# Mutating a minibinder against a Streptomyces discoidin domain-containing protein

The target was a discoidin domain-containing protein from an unclassified Streptomyces.

Target sequence, possibly a single domain: MAREQIKTVTASSNAAGFEPAKAFDEDITFGTGWSASSPAVPQTLTAELTAAHNLNGVRIHWGKDSSWYTFDLQTSTDGATWNTVFSGLTRAGQYTLPEVCTAKDVRQIRVVVTQVSGGGAQTIAGIAEVILYGTPA

Starting minibinder sequence: QNELTLEQLINFIQSEIEAHFELMILKMDQKGKVTKKFPKDFKKFQKKQKKRVKKFIKKIKKQYDKDKDDAYDMVVEYAKKLAKAFEKFEARFR

A model of the two together, with the target as the first chain:
Amino acid sequence: MAREQIKTVTASSNAAGFEPAKAFDEDITFGTGWSASSPAVPQTLTAELTAAHNLNGVRIHWGKDSSWYTFDLQTSTDGATWNTVFSGLTRAGQYTLPEVCTAKDVRQIRVVVTQVSGGGAQTIAGIAEVILYGTPA
Amino acid sequence: QNELTLEQLINFIQSEIEAHFELMILKMDQKGKVTKKFPKDFKKFQKKQKKRVKKFIKKIKKQYDKDKDDAYDMVVEYAKKLAKAFEKFEARFR
Repeated sequence: MAREQIKTVTASSNAAGFEPAKAFDEDITFGTGWSASSPAVPQTLTAELTAAHNLNGVRIHWGKDSSWYTFDLQTSTDGATWNTVFSGLTRAGQYTLPEVCTAKDVRQIRVVVTQVSGGGAQTIAGIAEVILYGTPA
Repeated sequence: QNELTLEQLINFIQSEIEAHFELMILKMDQKGKVTKKFPKDFKKFQKKQKKRVKKFIKKIKKQYDKDKDDAYDMVVEYAKKLAKAFEKFEARFR
């Protein structure tokens, strides 16, 4: 899904230089993208699409290769009612695979990072890039 | 608490293999040229991988009690081997 299909990106917090929109700037490099401002969890990253889309996949490139991330994936058609697509998934930061899902008429998608593990003393939620797979509704 | 629990490591392996299954199905569904052998061969492949994952989980349970850091490394290495197995299977149906 092209970057112009992303209207706004917000987050629960961010470190300076790691603004939420950077998780949709097509740079999958470790150490880039969005980063929360502290190790506190949960941390959320929310994207609003320019128009409704029917999603069939999401791929998350995490911010740090030595970390592990536990997260929920949620979608919404109206910004008010949220549907949980994945709950409590754990992923290694150094390894990414597209997650197949089916969600219709999506206007918003939210990654809720509930735990960050490994990677040394500072385990902070971070996402280098989120890739959405789908078609206009 | 920044440590992964045993349950989370198991969740990773189990959800990872299911993600691979779903991705293979989607890829083959989007292709127009898939042999009639694919559904039968894929079902056999799935059963074999699920059996291997069950054996691996038993190994991880033992290793987690002994040394958590080694268990983390073993799980990542297994995920890489699993990805290679799926790539090899997919290549048979190009």

All structures and binding changes were computed predictions, not measurements.

## 1. L4N/S15T

With L4N/S15T, the modelled complex seemed much more loosely bound than the starting one. Binder Leu4 had rested against target Trp68 and Ser117, and binder Ser15 had hydrogen-bonded to target Arg91. The candidate had no reliable placement. A polar asparagine plausibly suited the tryptophan poorly, though neither mutation was tested alone.

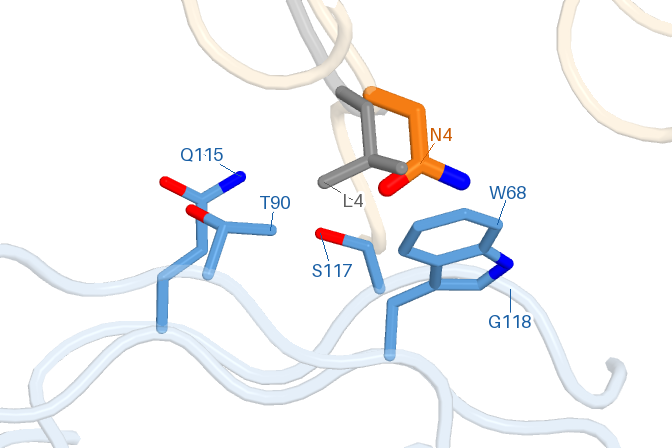
L4N overlaid on the earlier pose, with the old side chain gray, the new one orange and target residues, including Trp68 and Ser117, blue. In every panel, a dashed line is a polar contact in that particular model; a bond that most other predictions lack is treated as absent in the text.

## 2. N11S/F12Y/E16D/H20Y

N11S/F12Y/E16D/H20Y produced weaker predicted binding, and the binder sat differently. Its Phe12 had covered target Trp68, Arg91 and Ala92, whereas the tyrosine lay against target Glu99 and Val100. Binder Asp16 kept a salt bridge to target Arg91, but the mutated positions lost their hydrogen bonds to target Thr90 and Tyr95. The starting sequence remained the working design.

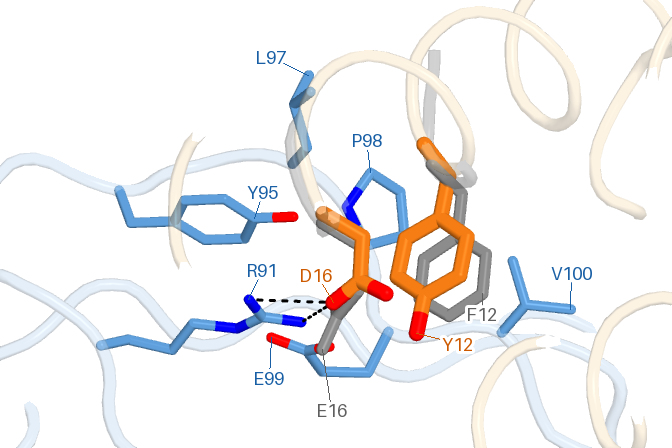
F12Y/E16D with target Arg91, Tyr95, Glu99 and Val100, the old binder overlaid on the new pose.

## 3. S15T/E16T

As a result of S15T/E16T, predicted affinity increased greatly. Binder Thr15 kept serine's hydrogen bond to target Arg91 and, with an extra methyl group, also met target Leu89. Binder Thr16 gave up glutamate's salt bridge to target Arg91 and hydrogen bond to target Tyr95, but stayed against that ring.

Binder Phe12 now reached target Tyr95 too, and binder Ala19 met target Leu97, suggesting that closer nonpolar packing outweighed the lost polar bonds. This candidate became the working design.

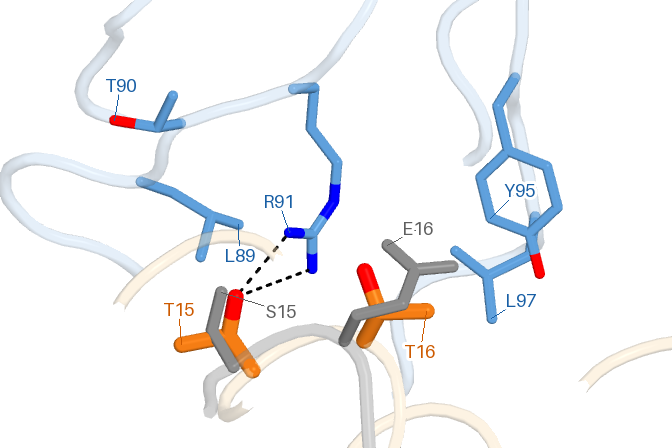
S15T/E16T beside target Leu89, Arg91 and Tyr95.

## 4. Q1E/N2L/L4S/A19D

With Q1E/N2L/L4S/A19D, the binder was predicted to bind far less avidly, and no dependable pose emerged. Binder Gln1 had been peripheral, and Asn2 had bonded through its backbone to target Ser117. Serine at binder position 4 probably covered target Trp68 poorly, while aspartate at 19 would have put a charge against nonpolar target Leu97.

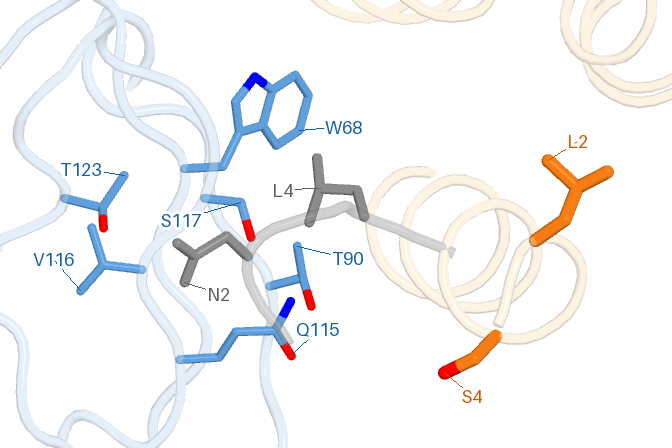
N2L/L4S overlaid on the earlier pose near target Trp68, Ser117 and Thr123.

## 5. L4F/N11A/F12L/L26F

With L4F/N11A/F12L/L26F, the binder's computed hold loosened sharply, leaving its position uncertain. Alanine could not reproduce binder Asn11's hydrogen bond to the target Thr90 backbone. The other mutations reshaped side chains that had met target Trp68 or Val100. All stayed hydrophobic, so shape may have mattered as well.

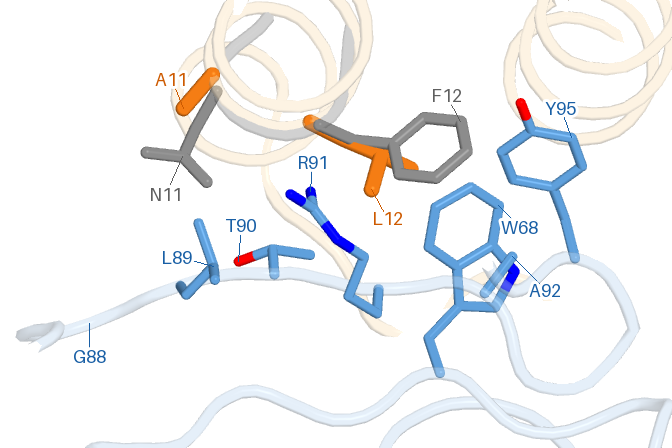
N11A/F12L overlaid on the earlier pose near target Trp68, Thr90 and Tyr95.

## 6. E3N/Q8A

With E3N/Q8A applied, predicted binding was roughly maintained. Binder Ala8 still touched target Thr90 but lacked glutamine's hydrogen bonds to target Thr70 and Gln115. Binder position 3 also lost its backbone bond to that glutamine. These bonds appeared dispensable here, but the candidate was not carried forward.

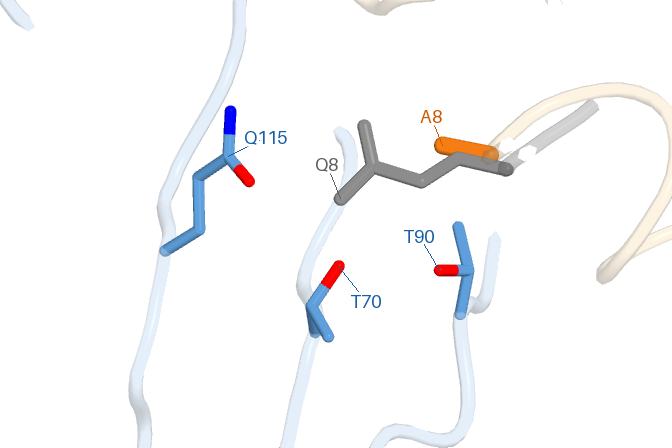
Q8A beside target Thr70, Thr90 and Gln115.

## 7. Q1M/H20T

With Q1M/H20T, the modelled complex seemed far more loosely bound. Binder position 1 only grazed the target in either form. Binder His20 had hydrogen-bonded to target Tyr95 and leaned on target Leu97, which the shorter threonine scarcely reached. Binder Phe12, Thr16 and Ala19 lost packing too, making H20T the likelier cause.

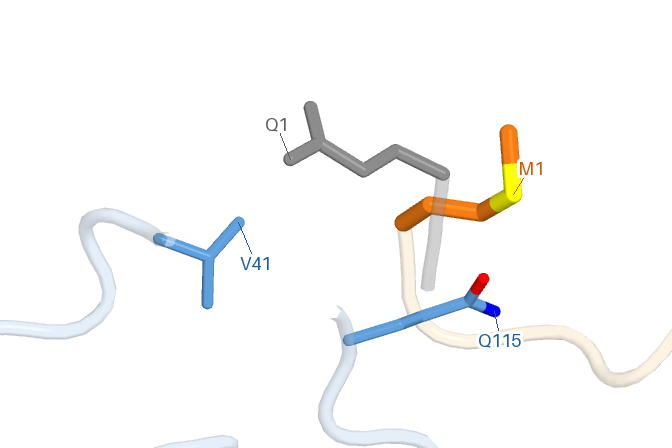
Q1M beside target Val41 and Gln115.

## 8. E3P/A19Q/Y72A/K80R

What E3P/A19Q/Y72A/K80R produced was tighter predicted binding. Where binder Ala19 had touched target Leu97, the longer glutamine offered its amide to target Glu99 and the Val100 backbone, hydrogen-bonding to both. Binder Arg80 bonded to target Gln94 and lay against Tyr95, both of which lysine had only brushed.

Binder Ala72 still met target Trp68, while proline at binder position 3 lost the backbone bond to target Gln115. No mutation could be credited alone, and all four entered the working design.

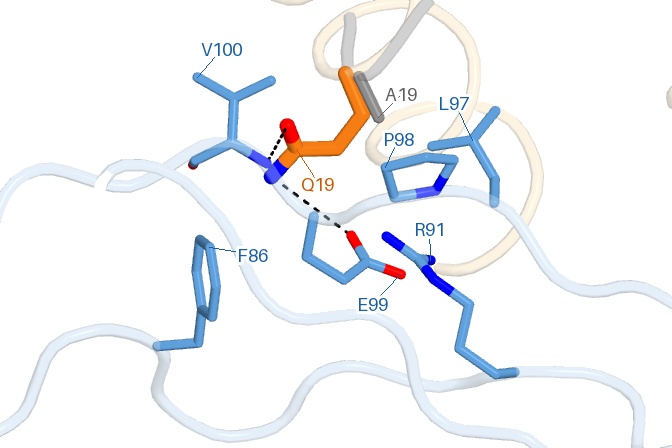
A19Q beside target Leu97, Glu99 and Val100.

## 9. L4K/A72T

As a result of L4K/A72T, predicted affinity fell steeply, and the binder could not be placed reliably. Its Leu4 and Ala72 had both touched target Trp68. A charged lysine and a branched, polar threonine probably disrupted the nonpolar enclosure of that ring.

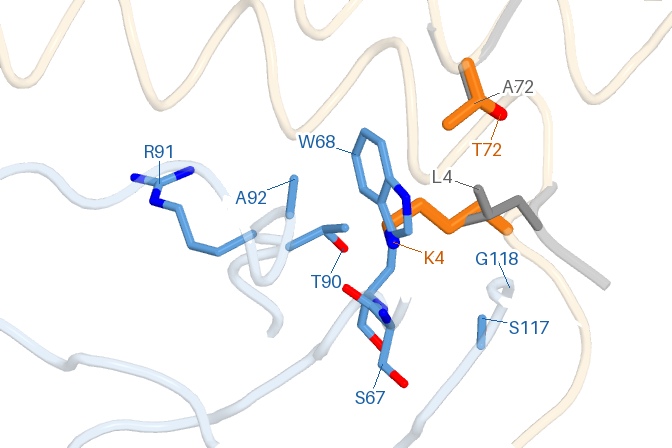
L4K/A72T overlaid on the earlier pose near target Trp68 and Ser117.

## 10. E22A/R80K

With E22A/R80K, the binder was expected to bind much as before. Binder Ala22 touched target Val100 as glutamate had, so that contact apparently needed no charge. Binder Lys80 lost arginine's bond to target Gln94 and its packing against target Tyr95, hinting that K80R had not driven the earlier gain. The working design was retained.

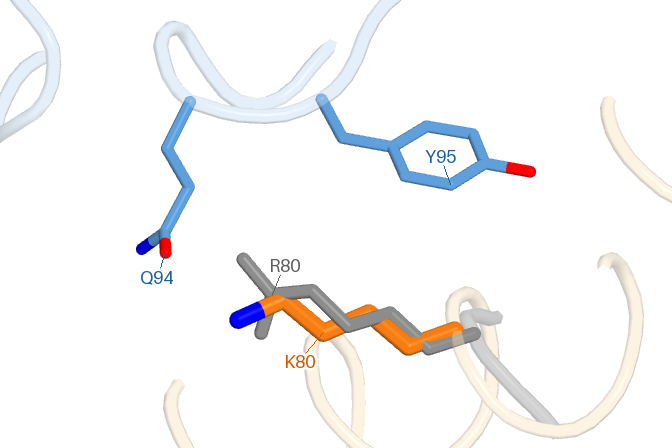
R80K beside target Gln94 and Tyr95.

## 11. L4R/N11G/F12N/L26E

With L4R/N11G/F12N/L26E, the modelled hold loosened drastically, with no trustworthy pose. Polar or charged groups replaced binder Leu4 and Phe12 at target Trp68, and binder Leu26 at target Val100, probably stripping away hydrophobic contact. Glycine also removed the side chain that had bonded to the backbone of target Gly88 and Thr90, and may have destabilized the first helix.

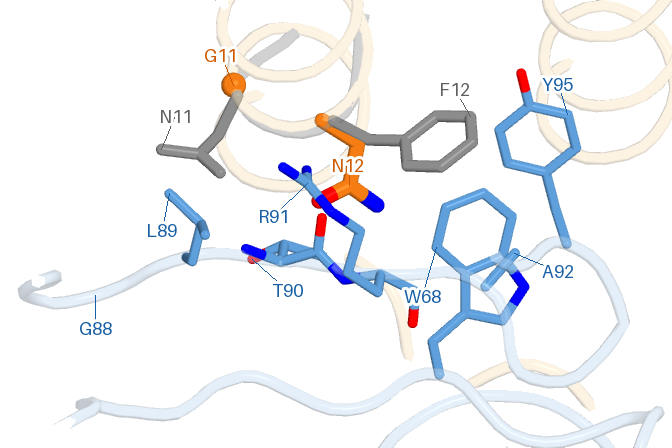
N11G/F12N overlaid on the earlier pose near target Trp68, Gly88 and Thr90.

## 12. L4F/L9E/L26S/A79D

With L4F/L9E/L26S/A79D applied, predicted binding was greatly reduced, and the arrangement was unresolved. Binder Leu4 and Leu9 had met target Trp68, binder Leu26 target Val100, and binder Ala79 target Tyr95. Burying carboxylates beside both aromatic rings would likely have been costly, although the bulkier phenylalanine or smaller serine could also have contributed.

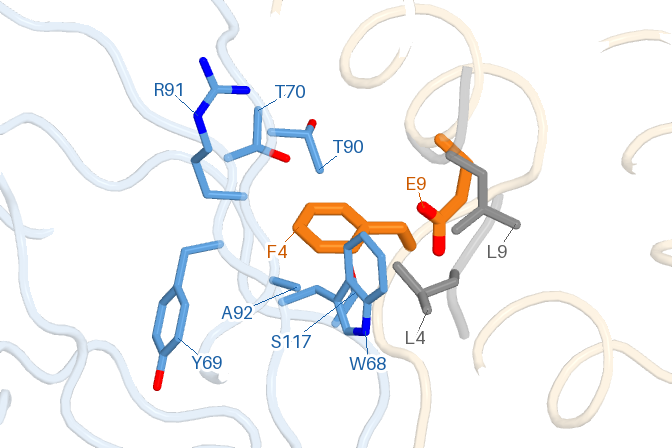
L4F/L9E overlaid on the earlier pose near target Trp68 and Ser117.

## 13. P3E/T15A

With P3E/T15A, the computed complex seemed much more loosely bound. Binder Ala15 lost threonine's hydrogen bond to target Arg91 and its close fit against target Leu89. Binder position 3 stayed marginal, though neighbouring Asn2 lost contacts with target Ser117 and Gly118. Since earlier working designs had carried Glu3, T15A was the stronger suspect.

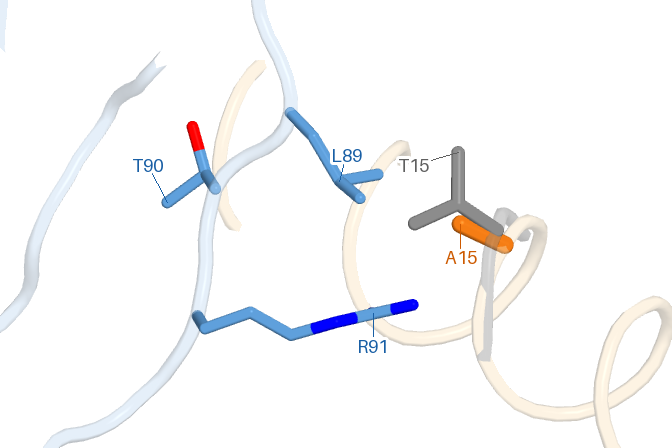
T15A beside target Leu89, Thr90 and Arg91.

## 14. Q8I/Q19V

Q8I/Q19V produced weaker predicted binding. Binder Ile8 exchanged hydrogen bonds to target Thr70 and Ser117 for contact with target Trp68. Binder Val19 rested on target Leu97, without glutamine's bonds to target Glu99 and Val100. Alanine had been tolerated at binder position 8, so the loss at 19 or isoleucine's branched bulk offered plausible explanations.

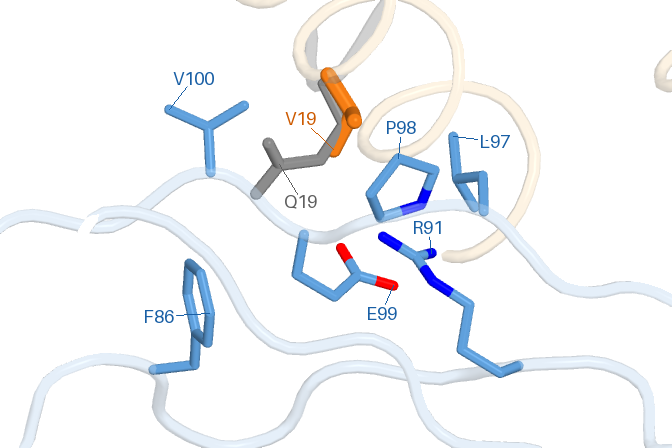
Q19V beside target Leu97, Glu99 and Val100.

## 15. H20L/A85R

After H20L/A85R, predicted affinity held about level. Binder Leu20 lost histidine's hydrogen bond to target Tyr95 but, unlike the earlier threonine, stayed against target Leu97. Filling that space therefore seemed more important than the bond. Binder position 85 made no lasting target contact in either form, and neither mutation was kept.

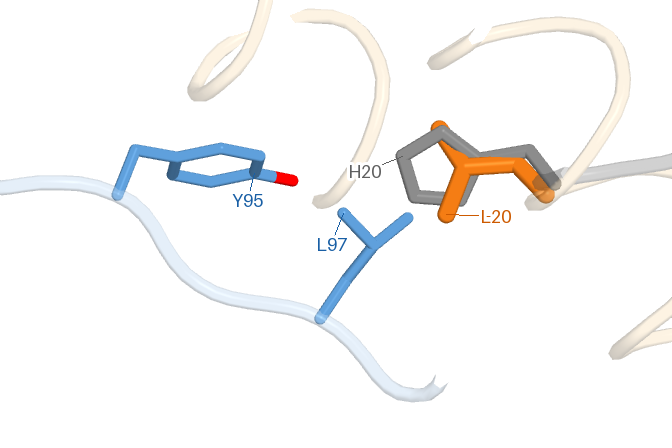
H20L beside target Tyr95 and Leu97.

## 16. L4I/H20L

With L4I/H20L, the binder was predicted to bind about as avidly as the working design. Binder Ile4 preserved leucine's contacts with target Trp68 and Ser117, consistent with a site suited to a medium-sized aliphatic group. Binder Leu20 again met target Leu97 without bonding to target Tyr95. The working design stayed unchanged.

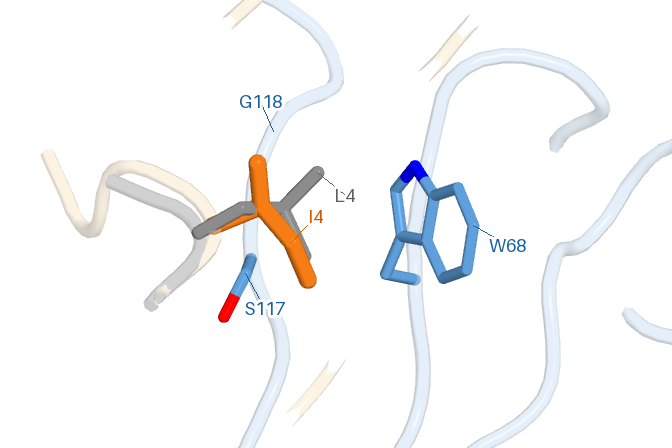
L4I beside target Trp68, Ser117 and Gly118.

## 17. Q8N/A72L

With Q8N/A72L, the predicted hold loosened severely, and no credible pose remained. The shorter asparagine might have missed binder Gln8's partners, target Thr70 and Ser117, while leucine at binder position 72 might have fitted poorly against target Trp68. Yet alanine at 8 and a large tyrosine at 72 had been accommodated earlier, so the contacts did not explain so large a loss.

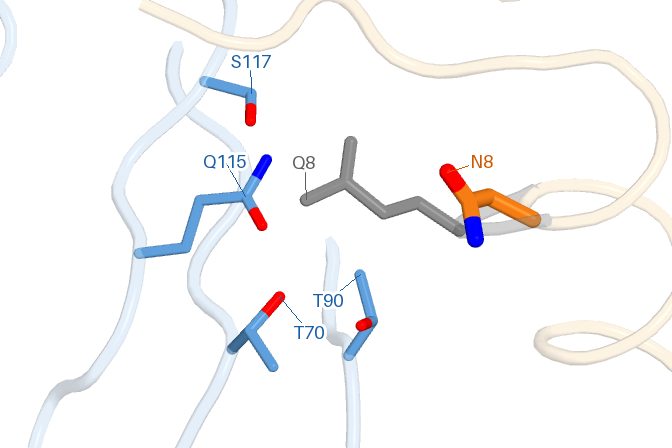
Q8N overlaid on the earlier pose near target Thr70, Thr90 and Ser117.

## The final design and what the predictions favored

Candidate 8 was best overall, carrying E3P/S15T/E16T/A19Q/Y72A/K80R, with a confidently modelled interface and far stronger predicted binding than the start.

Final sequence: QNPLTLEQLINFIQTTIEQHFELMILKMDQKGKVTKKFPKDFKKFQKKQKKRVKKFIKKIKKQYDKDKDDAADMVVEYARKLAKAFEKFEARFR

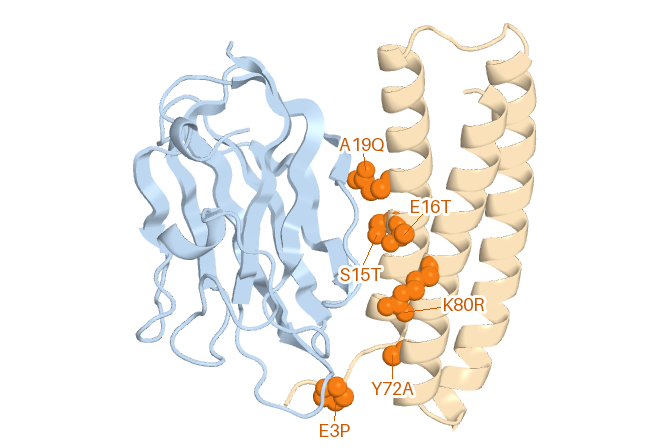
The final complex, with the target pale blue, the binder pale orange and side chains that differ from the start as orange spheres.

The predictions favored nonpolar cover for target Trp68, supplied by leucine or isoleucine at binder position 4 together with Leu9, Phe12, Ala72 and Val76. Around target Tyr95 they favored compact, uncharged binder Thr16 and Ala79, with histidine or leucine at position 20 reaching target Leu97. Binder Leu23 and Leu26 extended the nonpolar surface to target Val100.

The favored polar side chains were binder Thr15 at target Leu89 and Arg91, binder Gln19 at target Glu99 and Val100, and binder Asn11 at the backbone of target Gly88 and Thr90. Binder positions 22, 80 and 85 looked more forgiving.

Because the mutations came in groups, these preferences remained inferences. The predictions argued against polar, charged or aromatic residues at binder position 4, shrinking positions 15 or 20 until they lost their packing, and new charges against the target's hydrophobic patches.